Q: The target, a polyketide biosynthesis acyl carrier protein from Actinomycetes, has this sequence: MNQVEQAVRAAIVEILPDLPAAEITRDKSLRDLGADSVDRVEIISLLLHRLERAEPISNFAHIPDIGALIEHLSRGNS

The starting binder, a nanobody numbered sequentially along its chain, has this one: QVQLQESGGGLVQAGGSLRLSCAASGSISNIKIAGWYRQAPGKQREFVAISTPRIIRYAGSVKGRFTISRDNAKNTVYLQMNSLEPEDTAVYYCNVLDGEQFYWGQGTQVTVSA

Modelled complex:
Amino acid sequence: MNQVEQAVRAAIVEILPDLPAAEITRDKSLRDLGADSVDRVEIISLLLHRLERAEPISNFAHIPDIGALIEHLSRGNS
Amino acid sequence: QVQLQESGGGLVQAGGSLRLSCAASGSISNIKIAGWYRQAPGKQREFVAISTPRIIRYAGSVKGRFTISRDNAKNTVYLQMNSLEPEDTAVYYCNVLDGEQFYWGQGTQVTVSA
């Protein structure tokens, strides 16, 4: 498990602290995990901060699931 | 549906202060998420600040100098900018989330002279 995946899992649990870690699988979206639109923005904001990225949160609007989110952040693109 | 109008930009000397305002109108009831971004000529638009119910976060380059705030009674978002530096020169844009859509303003110019 790479550093990006670990950061993604940590950010989700921080914003959704009642979510069991086992529910976080690559095929699920943040919406599937119960994140509303505000929660999703907060999760992405934490990730961008912790991974030192300056890209706009709107770049993440079309990412369909956690696997795609990890792949996007793993490419090092902004 | 939602219209954003930035104001408060202008010319200021280094070390000075400006307060930007972003007034929201239209079919918006309550601003929960608002942010400020900026774009200098020839550069990409970059993050400045975001305010959510749980989180207020700033770009490292502005932390300690800029403060985002909201007045929900006026549907207005503010960016207080202190200790301005020439590197802060840019067009500043606000955005807000309403429902599932982000809305952007047209921007206000901030110019900081040495």

Where do they meet?

A: On a mostly helical target surface with acidic Asp39 and Glu42, basic Arg40, polar Ser37 and His49, and nonpolar Val38, Val41, Leu46 and Ile57. All structures and binding effects here are computed rather than measured.

Q: With the starting design as the baseline, what about valine in place of Ile33 and isoleucine in place of Arg54? In CDR1, Ile33 touches target Val38 and Val41; in CDR2, Arg54 forms salt bridges with target Asp39 and Glu42.

A: This variant is predicted to impair binding. Ile54 touches target Ile15 and Glu42, keeping a backbone hydrogen bond to the latter, but cannot form salt bridges. Val33 loses target Val41, and binder Arg57 its hydrogen bond to target His49. Removing a positive charge beside acidic residues probably contributes.

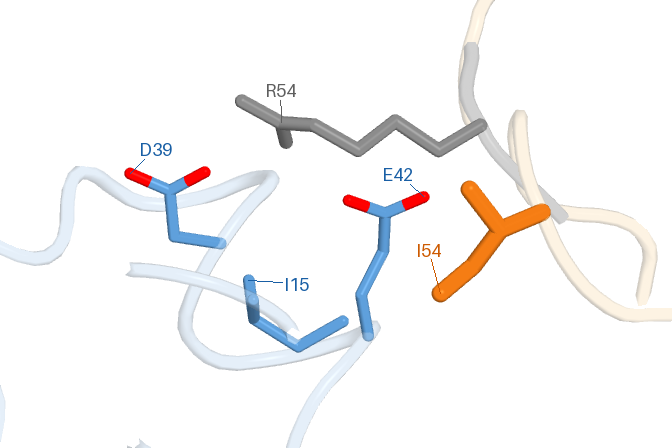
Isoleucine (orange) in place of Arg54 (gray), with target Ile15, Asp39 and Glu42 (blue). Here and below, any dashes link polar atoms that lie close in one sampled model; only those that persist from model to model count as bonds in the text.

Q: And alanine in place of Pro53, with tyrosine in place of Phe102? The CDR2 proline rests on target Val38, the CDR3 phenylalanine on target Val41 and Ile57.

A: The pair is predicted to impair binding, and no reliable pose emerges. Losing proline may loosen the loop, or tyrosine's hydroxyl may suit its nonpolar neighbors poorly.

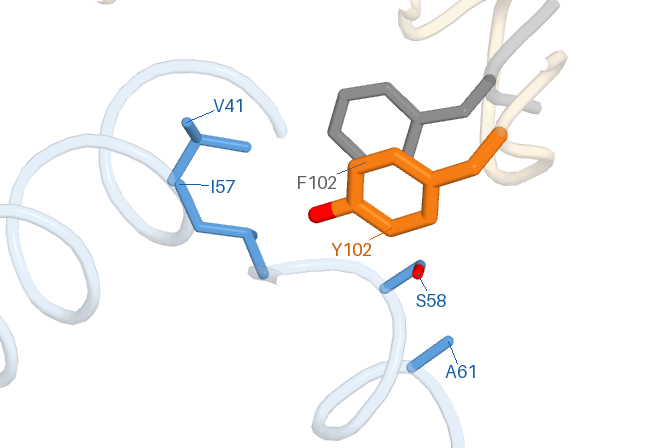
Tyrosine in place of Phe102, with target Val41, Ile57 and Ser58.

Q: What about alanine in place of Thr52 and asparagine in place of Leu97? Thr52 in CDR2 hydrogen-bonds to target Glu42; Leu97 in CDR3 lies against target Ser37.

A: Together they are predicted to impair binding severely, leaving the pose uncertain. Alanine lacks the bonding hydroxyl and asparagine is more polar than leucine; either could matter.

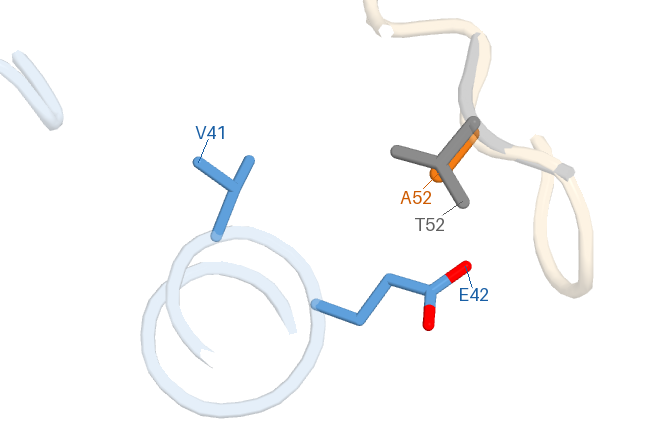
Alanine in place of Thr52, overlaid on the baseline pose, with target Val41 and Glu42.

Q: Take isoleucine in place of Pro53, which touches target Val38, and valine in place of Arg54, which pairs with target Asp39 and Glu42.

A: That is predicted to impair binding, with no dependable placement. The loop loses both a rigid residue and a charge complementary to the target, which may explain it.

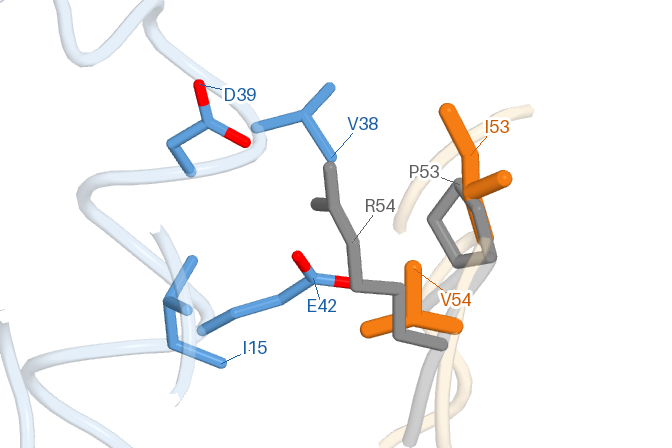
Isoleucine in place of Pro53 and valine in place of Arg54, overlaid on the baseline pose, with target Val38, Asp39 and Glu42.

Q: How about proline in place of Thr52 and glutamine in place of Arg54? Both original residues bond to target Glu42.

A: These are predicted to impair binding sharply, and the model settles on no clear pose. Proline cannot donate a hydrogen bond and glutamine is uncharged, so the hold on that glutamate probably suffers.

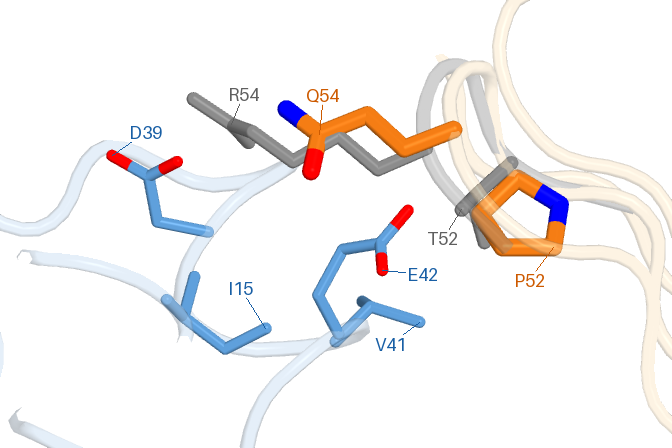
Proline in place of Thr52 and glutamine in place of Arg54, with target Asp39 and Glu42.

Q: What of valine in place of Ile33, beside target Val38 and Val41, with phenylalanine in place of Ile55, which sits in CDR2 against target Glu42 and Leu46?

A: This combination is predicted to improve binding and becomes the baseline. Phe55 keeps those contacts and adds target Ser45, while binder Leu97 reaches target Val38. Val33 again loses target Val41, and binder Arg54 its bridge to target Asp39. The ring's broader coverage of the helix is a plausible reason, though neither mutation appears alone.

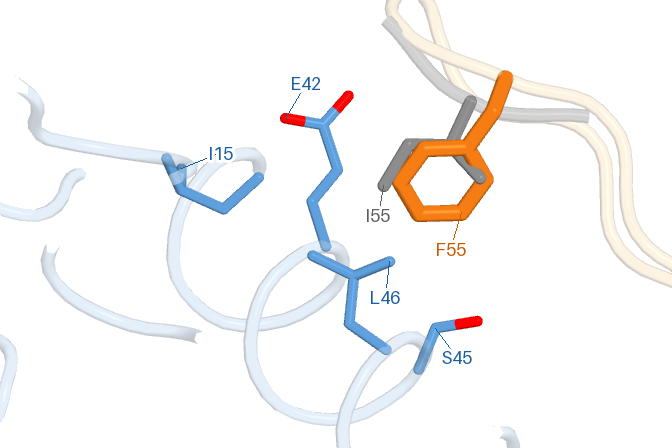
Phenylalanine in place of Ile55, with target Glu42, Ser45 and Leu46.

Q: In CDR3, consider isoleucine in place of Asp98 and leucine in place of Phe102. Asp98 has no lasting contact; Phe102 now touches target Val41, Ile57 and Ser58.

A: The variant is predicted to improve binding, so both mutations join the baseline. Ile98 stays off the target, and Leu102 keeps target Ile57 and Ser58. Binder Val33 regains target Val41, Arg54 recovers its bridge to target Asp39, and framework Tyr37 hydrogen-bonds to the backbone of target Ile57. The smaller leucine may let the surfaces settle together, or removing aspartate's charge may help.

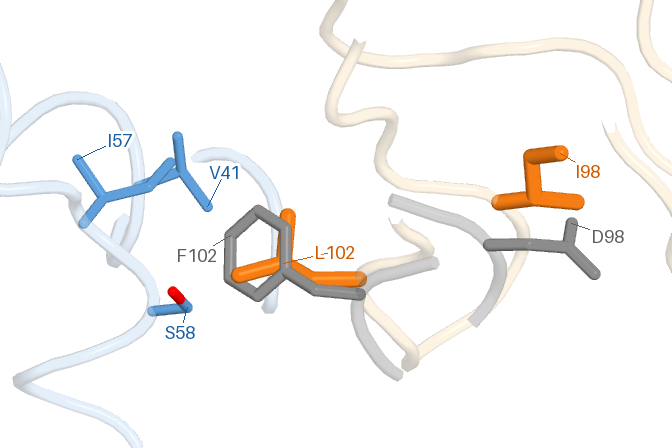
Isoleucine in place of Asp98 and leucine in place of Phe102, with target Val41, Ile57 and Ser58.

Q: And serine in place of Lys32, which leans from CDR1 on target Val38, plus asparagine in place of Leu102, next to target Ile57 and Ser58?

A: They are predicted to impair binding greatly. Ser32 only grazes the valine, and Asn102 makes no steady contact. Hydrogen bonds from binder Tyr37 to target Ile57 and binder Gly99 to target Ser37 also vanish. Small polar side chains seem unable to supply the lost packing.

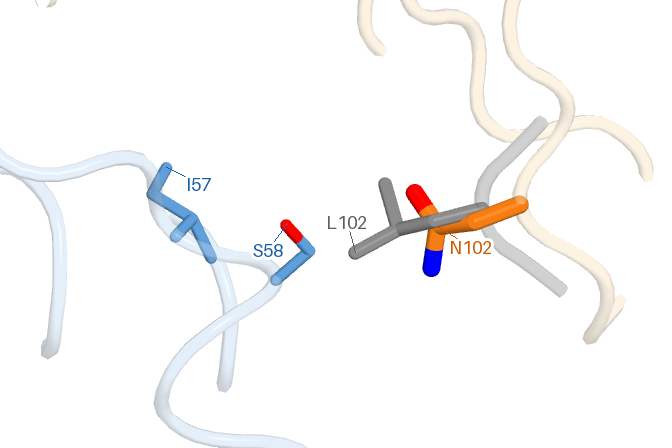
Asparagine in place of Leu102, with target Ile57 and Ser58.

Q: What about proline in place of Ile50 and methionine in place of Asn95? Ile50 in CDR2 just brushes target Val41, Ser45 and Ile57; Asn95 in CDR3 has no stable contact.

A: This pairing is predicted to impair binding heavily, with no trustworthy pose. Such faint contacts do not explain that; proline may disturb the nanobody's own strand.

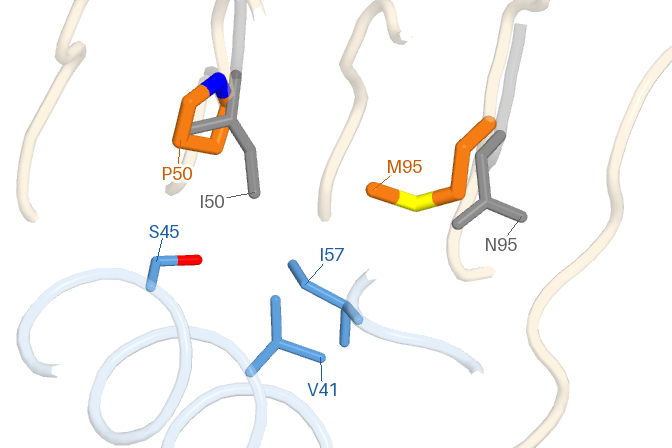
Proline in place of Ile50 and methionine in place of Asn95, with target Val41, Ser45 and Ile57.

Q: Suppose there is lysine in place of Thr52, which bonds to target Glu42, and threonine in place of Phe55, which covers target Glu42, Ser45 and Leu46.

A: That is predicted to impair binding badly, and the arrangement becomes uncertain. Despite its complementary charge, lysine may be too long here, while threonine offers much less surface than the ring.

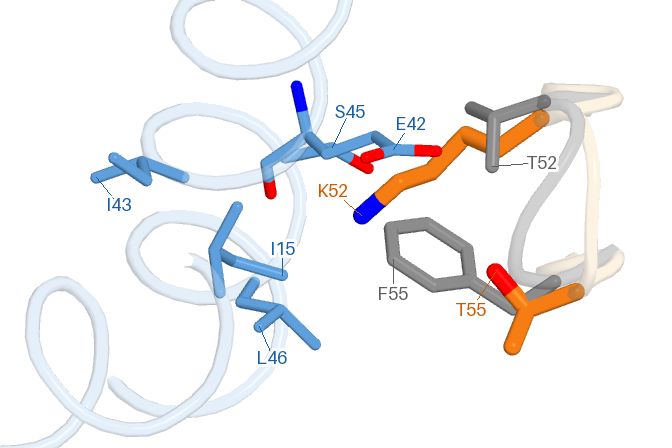
Lysine in place of Thr52 and threonine in place of Phe55, overlaid on the baseline pose, with target Glu42, Ser45 and Leu46.

Q: How does valine in place of Arg57 fare with tyrosine in place of Leu97? The CDR2 arginine touches target His49; the leucine touches target Ser37 and Val38.

A: The two are predicted to impair binding by a wide margin. Val57 still meets the histidine, but Tyr97 shifts to target Val41. Binder Tyr37 loses its bond to target Ile57, and framework Trp104 leaves target Ser58. The bulky tyrosine may unseat this side of the interface.

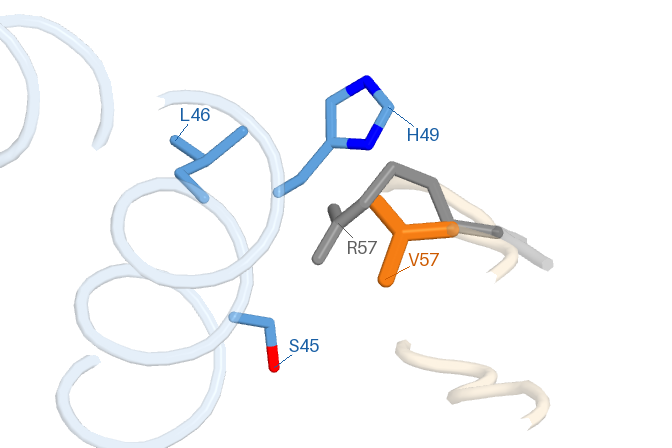
Valine in place of Arg57, with target Ser45, Leu46 and His49.

Q: What about tyrosine in place of Pro53, against target Val38, and lysine in place of Phe55, over target Glu42, Ser45 and Leu46?

A: This variant is predicted to impair binding severely and yields no convincing pose. Tyrosine may crowd the loop, and lysine trades a flat nonpolar face for a flexible charged chain.

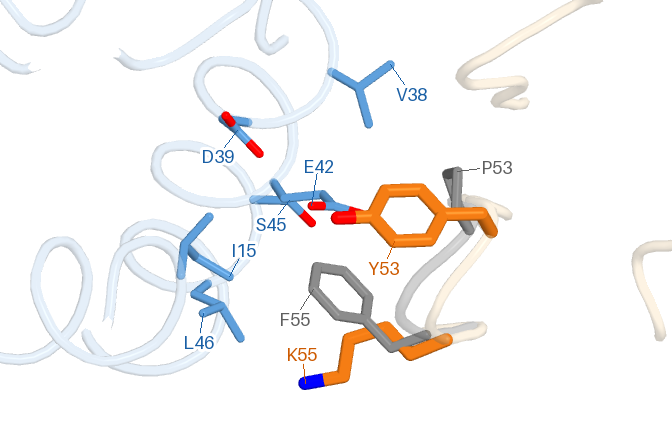
Tyrosine in place of Pro53 and lysine in place of Phe55, overlaid on the baseline pose, with target Val38, Glu42 and Leu46.

Q: Consider glutamate in place of Arg54 and alanine in place of Gly99. The arginine touches target Ile15 and bridges to Asp39 and Glu42; the CDR3 glycine's backbone bonds to target Ser37.

A: These are predicted to impair binding sharply, with the placement unresolved. The target's acidic residues would probably repel glutamate, and alanine may strain a turn suited to glycine.

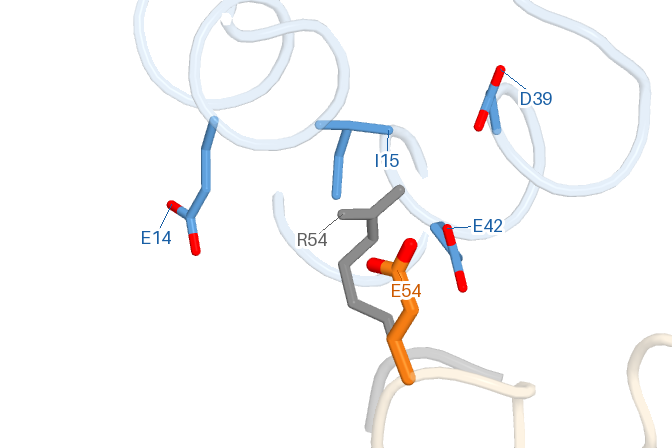
Glutamate in place of Arg54, overlaid on the baseline pose, with target Ile15, Asp39 and Glu42.

Q: And serine in place of Gly99, which bonds to target Ser37, with leucine in place of Glu100, the CDR3 salt-bridge partner of target Arg40?

A: Together they are predicted to impair binding greatly. Both new residues merely skim target Ser37. The backbone bond and salt bridge are gone, as is binder Tyr37's bond to target Ile57, and these polar losses are the likely cause.

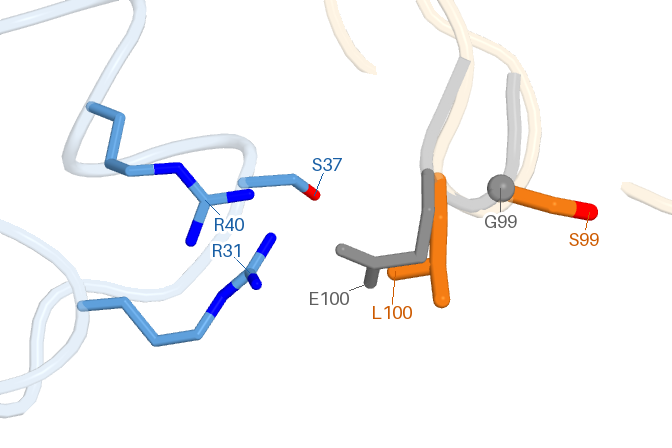
Serine in place of Gly99 and leucine in place of Glu100, with target Ser37 and Arg40.

Q: What of isoleucine in place of Pro53, on target Val38, and leucine in place of Arg54, beside target Ile15, Asp39 and Glu42?

A: The pair is predicted to impair binding heavily, giving no reliable pose. Leucine might suit the target's isoleucine, but it leaves the acidic residues without their charged partner, and the loop also loses proline's constraint.

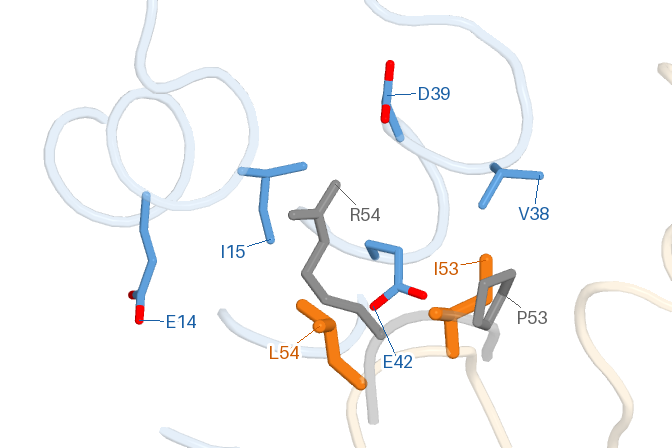
Isoleucine in place of Pro53 and leucine in place of Arg54, with target Ile15, Val38, Asp39 and Glu42.

Q: How about tyrosine in place of Phe55, against target Glu42, Ser45 and Leu46, and arginine in place of Gly99, bonded to target Ser37?

A: That is predicted to impair binding badly, and the pose is unclear. Tyrosine adds only a hydroxyl, whereas arginine brings bulk and charge where there was no side chain. Arginine seems the likelier cause, but the effects cannot be separated.

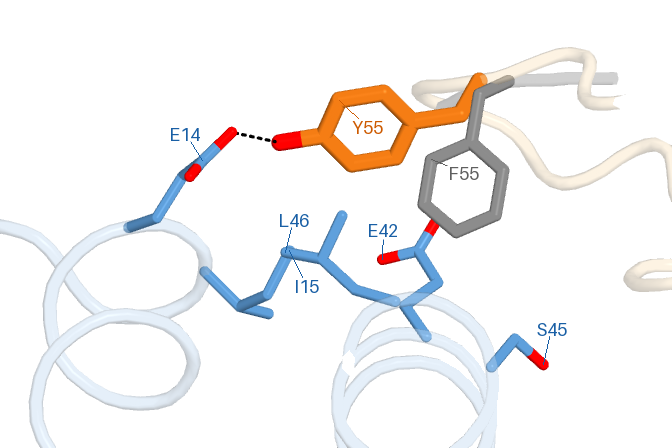
Tyrosine in place of Phe55, with target Glu42, Ser45 and Leu46.

Q: Take glycine in place of Ile28, a CDR1 residue with no steady contact, and methionine in place of Arg57, which touches target His49.

A: This variant is predicted to improve binding and becomes the baseline. Gly28 remains clear of the target, while Met57 lies against target Ser45, Leu46 and His49. A long, uncharged chain plausibly fits this stretch of helix, reaching farther than valine did, though glycine may help indirectly.

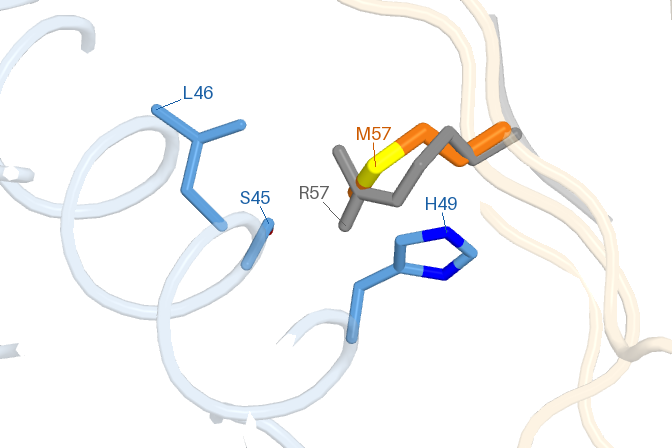
Methionine in place of Arg57, with target Ser45, Leu46 and His49.

Q: And alanine in place of Pro53, on target Val38, with phenylalanine in place of Arg54, which meets target Ile15, Asp39 and Glu42?

A: They are predicted to impair binding severely. Ala53 leaves the valine and hardly reaches target Glu42; Phe54 keeps only target Ile15. Binder Ile50 gains packing on target Ser45, apparently too little to offset the lost salt bridges and backbone bond.

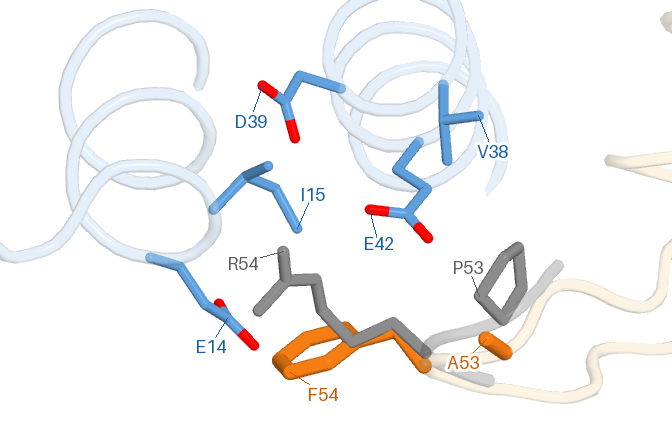
Alanine in place of Pro53 and phenylalanine in place of Arg54, with target Ile15, Val38, Asp39 and Glu42.

Q: Which design is best overall?

A: The baseline carrying Gly28, Val33, Phe55, Met57, Ile98 and Leu102. Its mutations are predicted to improve binding greatly over the start, with a confidently modelled interface. Its sequence is: QVQLQESGGGLVQAGGSLRLSCAASGSGSNIKVAGWYRQAPGKQREFVAISTPRFIMYAGSVKGRFTISRDNAKNTVYLQMNSLEPEDTAVYYCNVLIGEQLYWGQGTQVTVSA

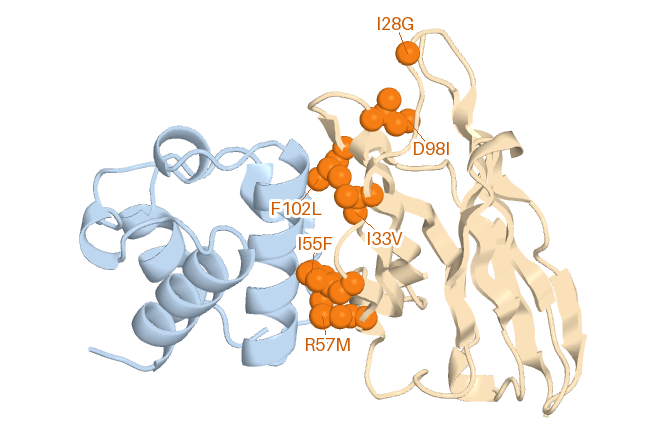
The final complex, with the target pale blue, the binder pale orange and side chains that differ from the start as orange spheres.

Q: What does this target want from a binder?

A: The predictions favor matched polar groups flanked by nonpolar packing, although mutations always came in pairs, so individual credit is inferred. In CDR2, they favor Thr52's hydroxyl for target Glu42, rigid Pro53 against target Val38, and Arg54's positive charge for target Asp39 and Glu42. Aromatic Phe55 and long, uncharged Met57 cover the helix around target Leu46.

Binder Lys32, Val33 and Leu97 supply carbon surface around target Val38. In CDR3, the predictions favor glycine at 99 for a backbone bond to target Ser37, acidic Glu100 for target Arg40, and a medium nonpolar residue at 102 by target Ile57, with framework Tyr37, Phe47 and Trp104 supporting that edge.

On the binder, they argue against removing or reversing the charge at 54, replacing Thr52 or Pro53, adding a side chain at 99, and putting small polar residues at 55, 97 or 102.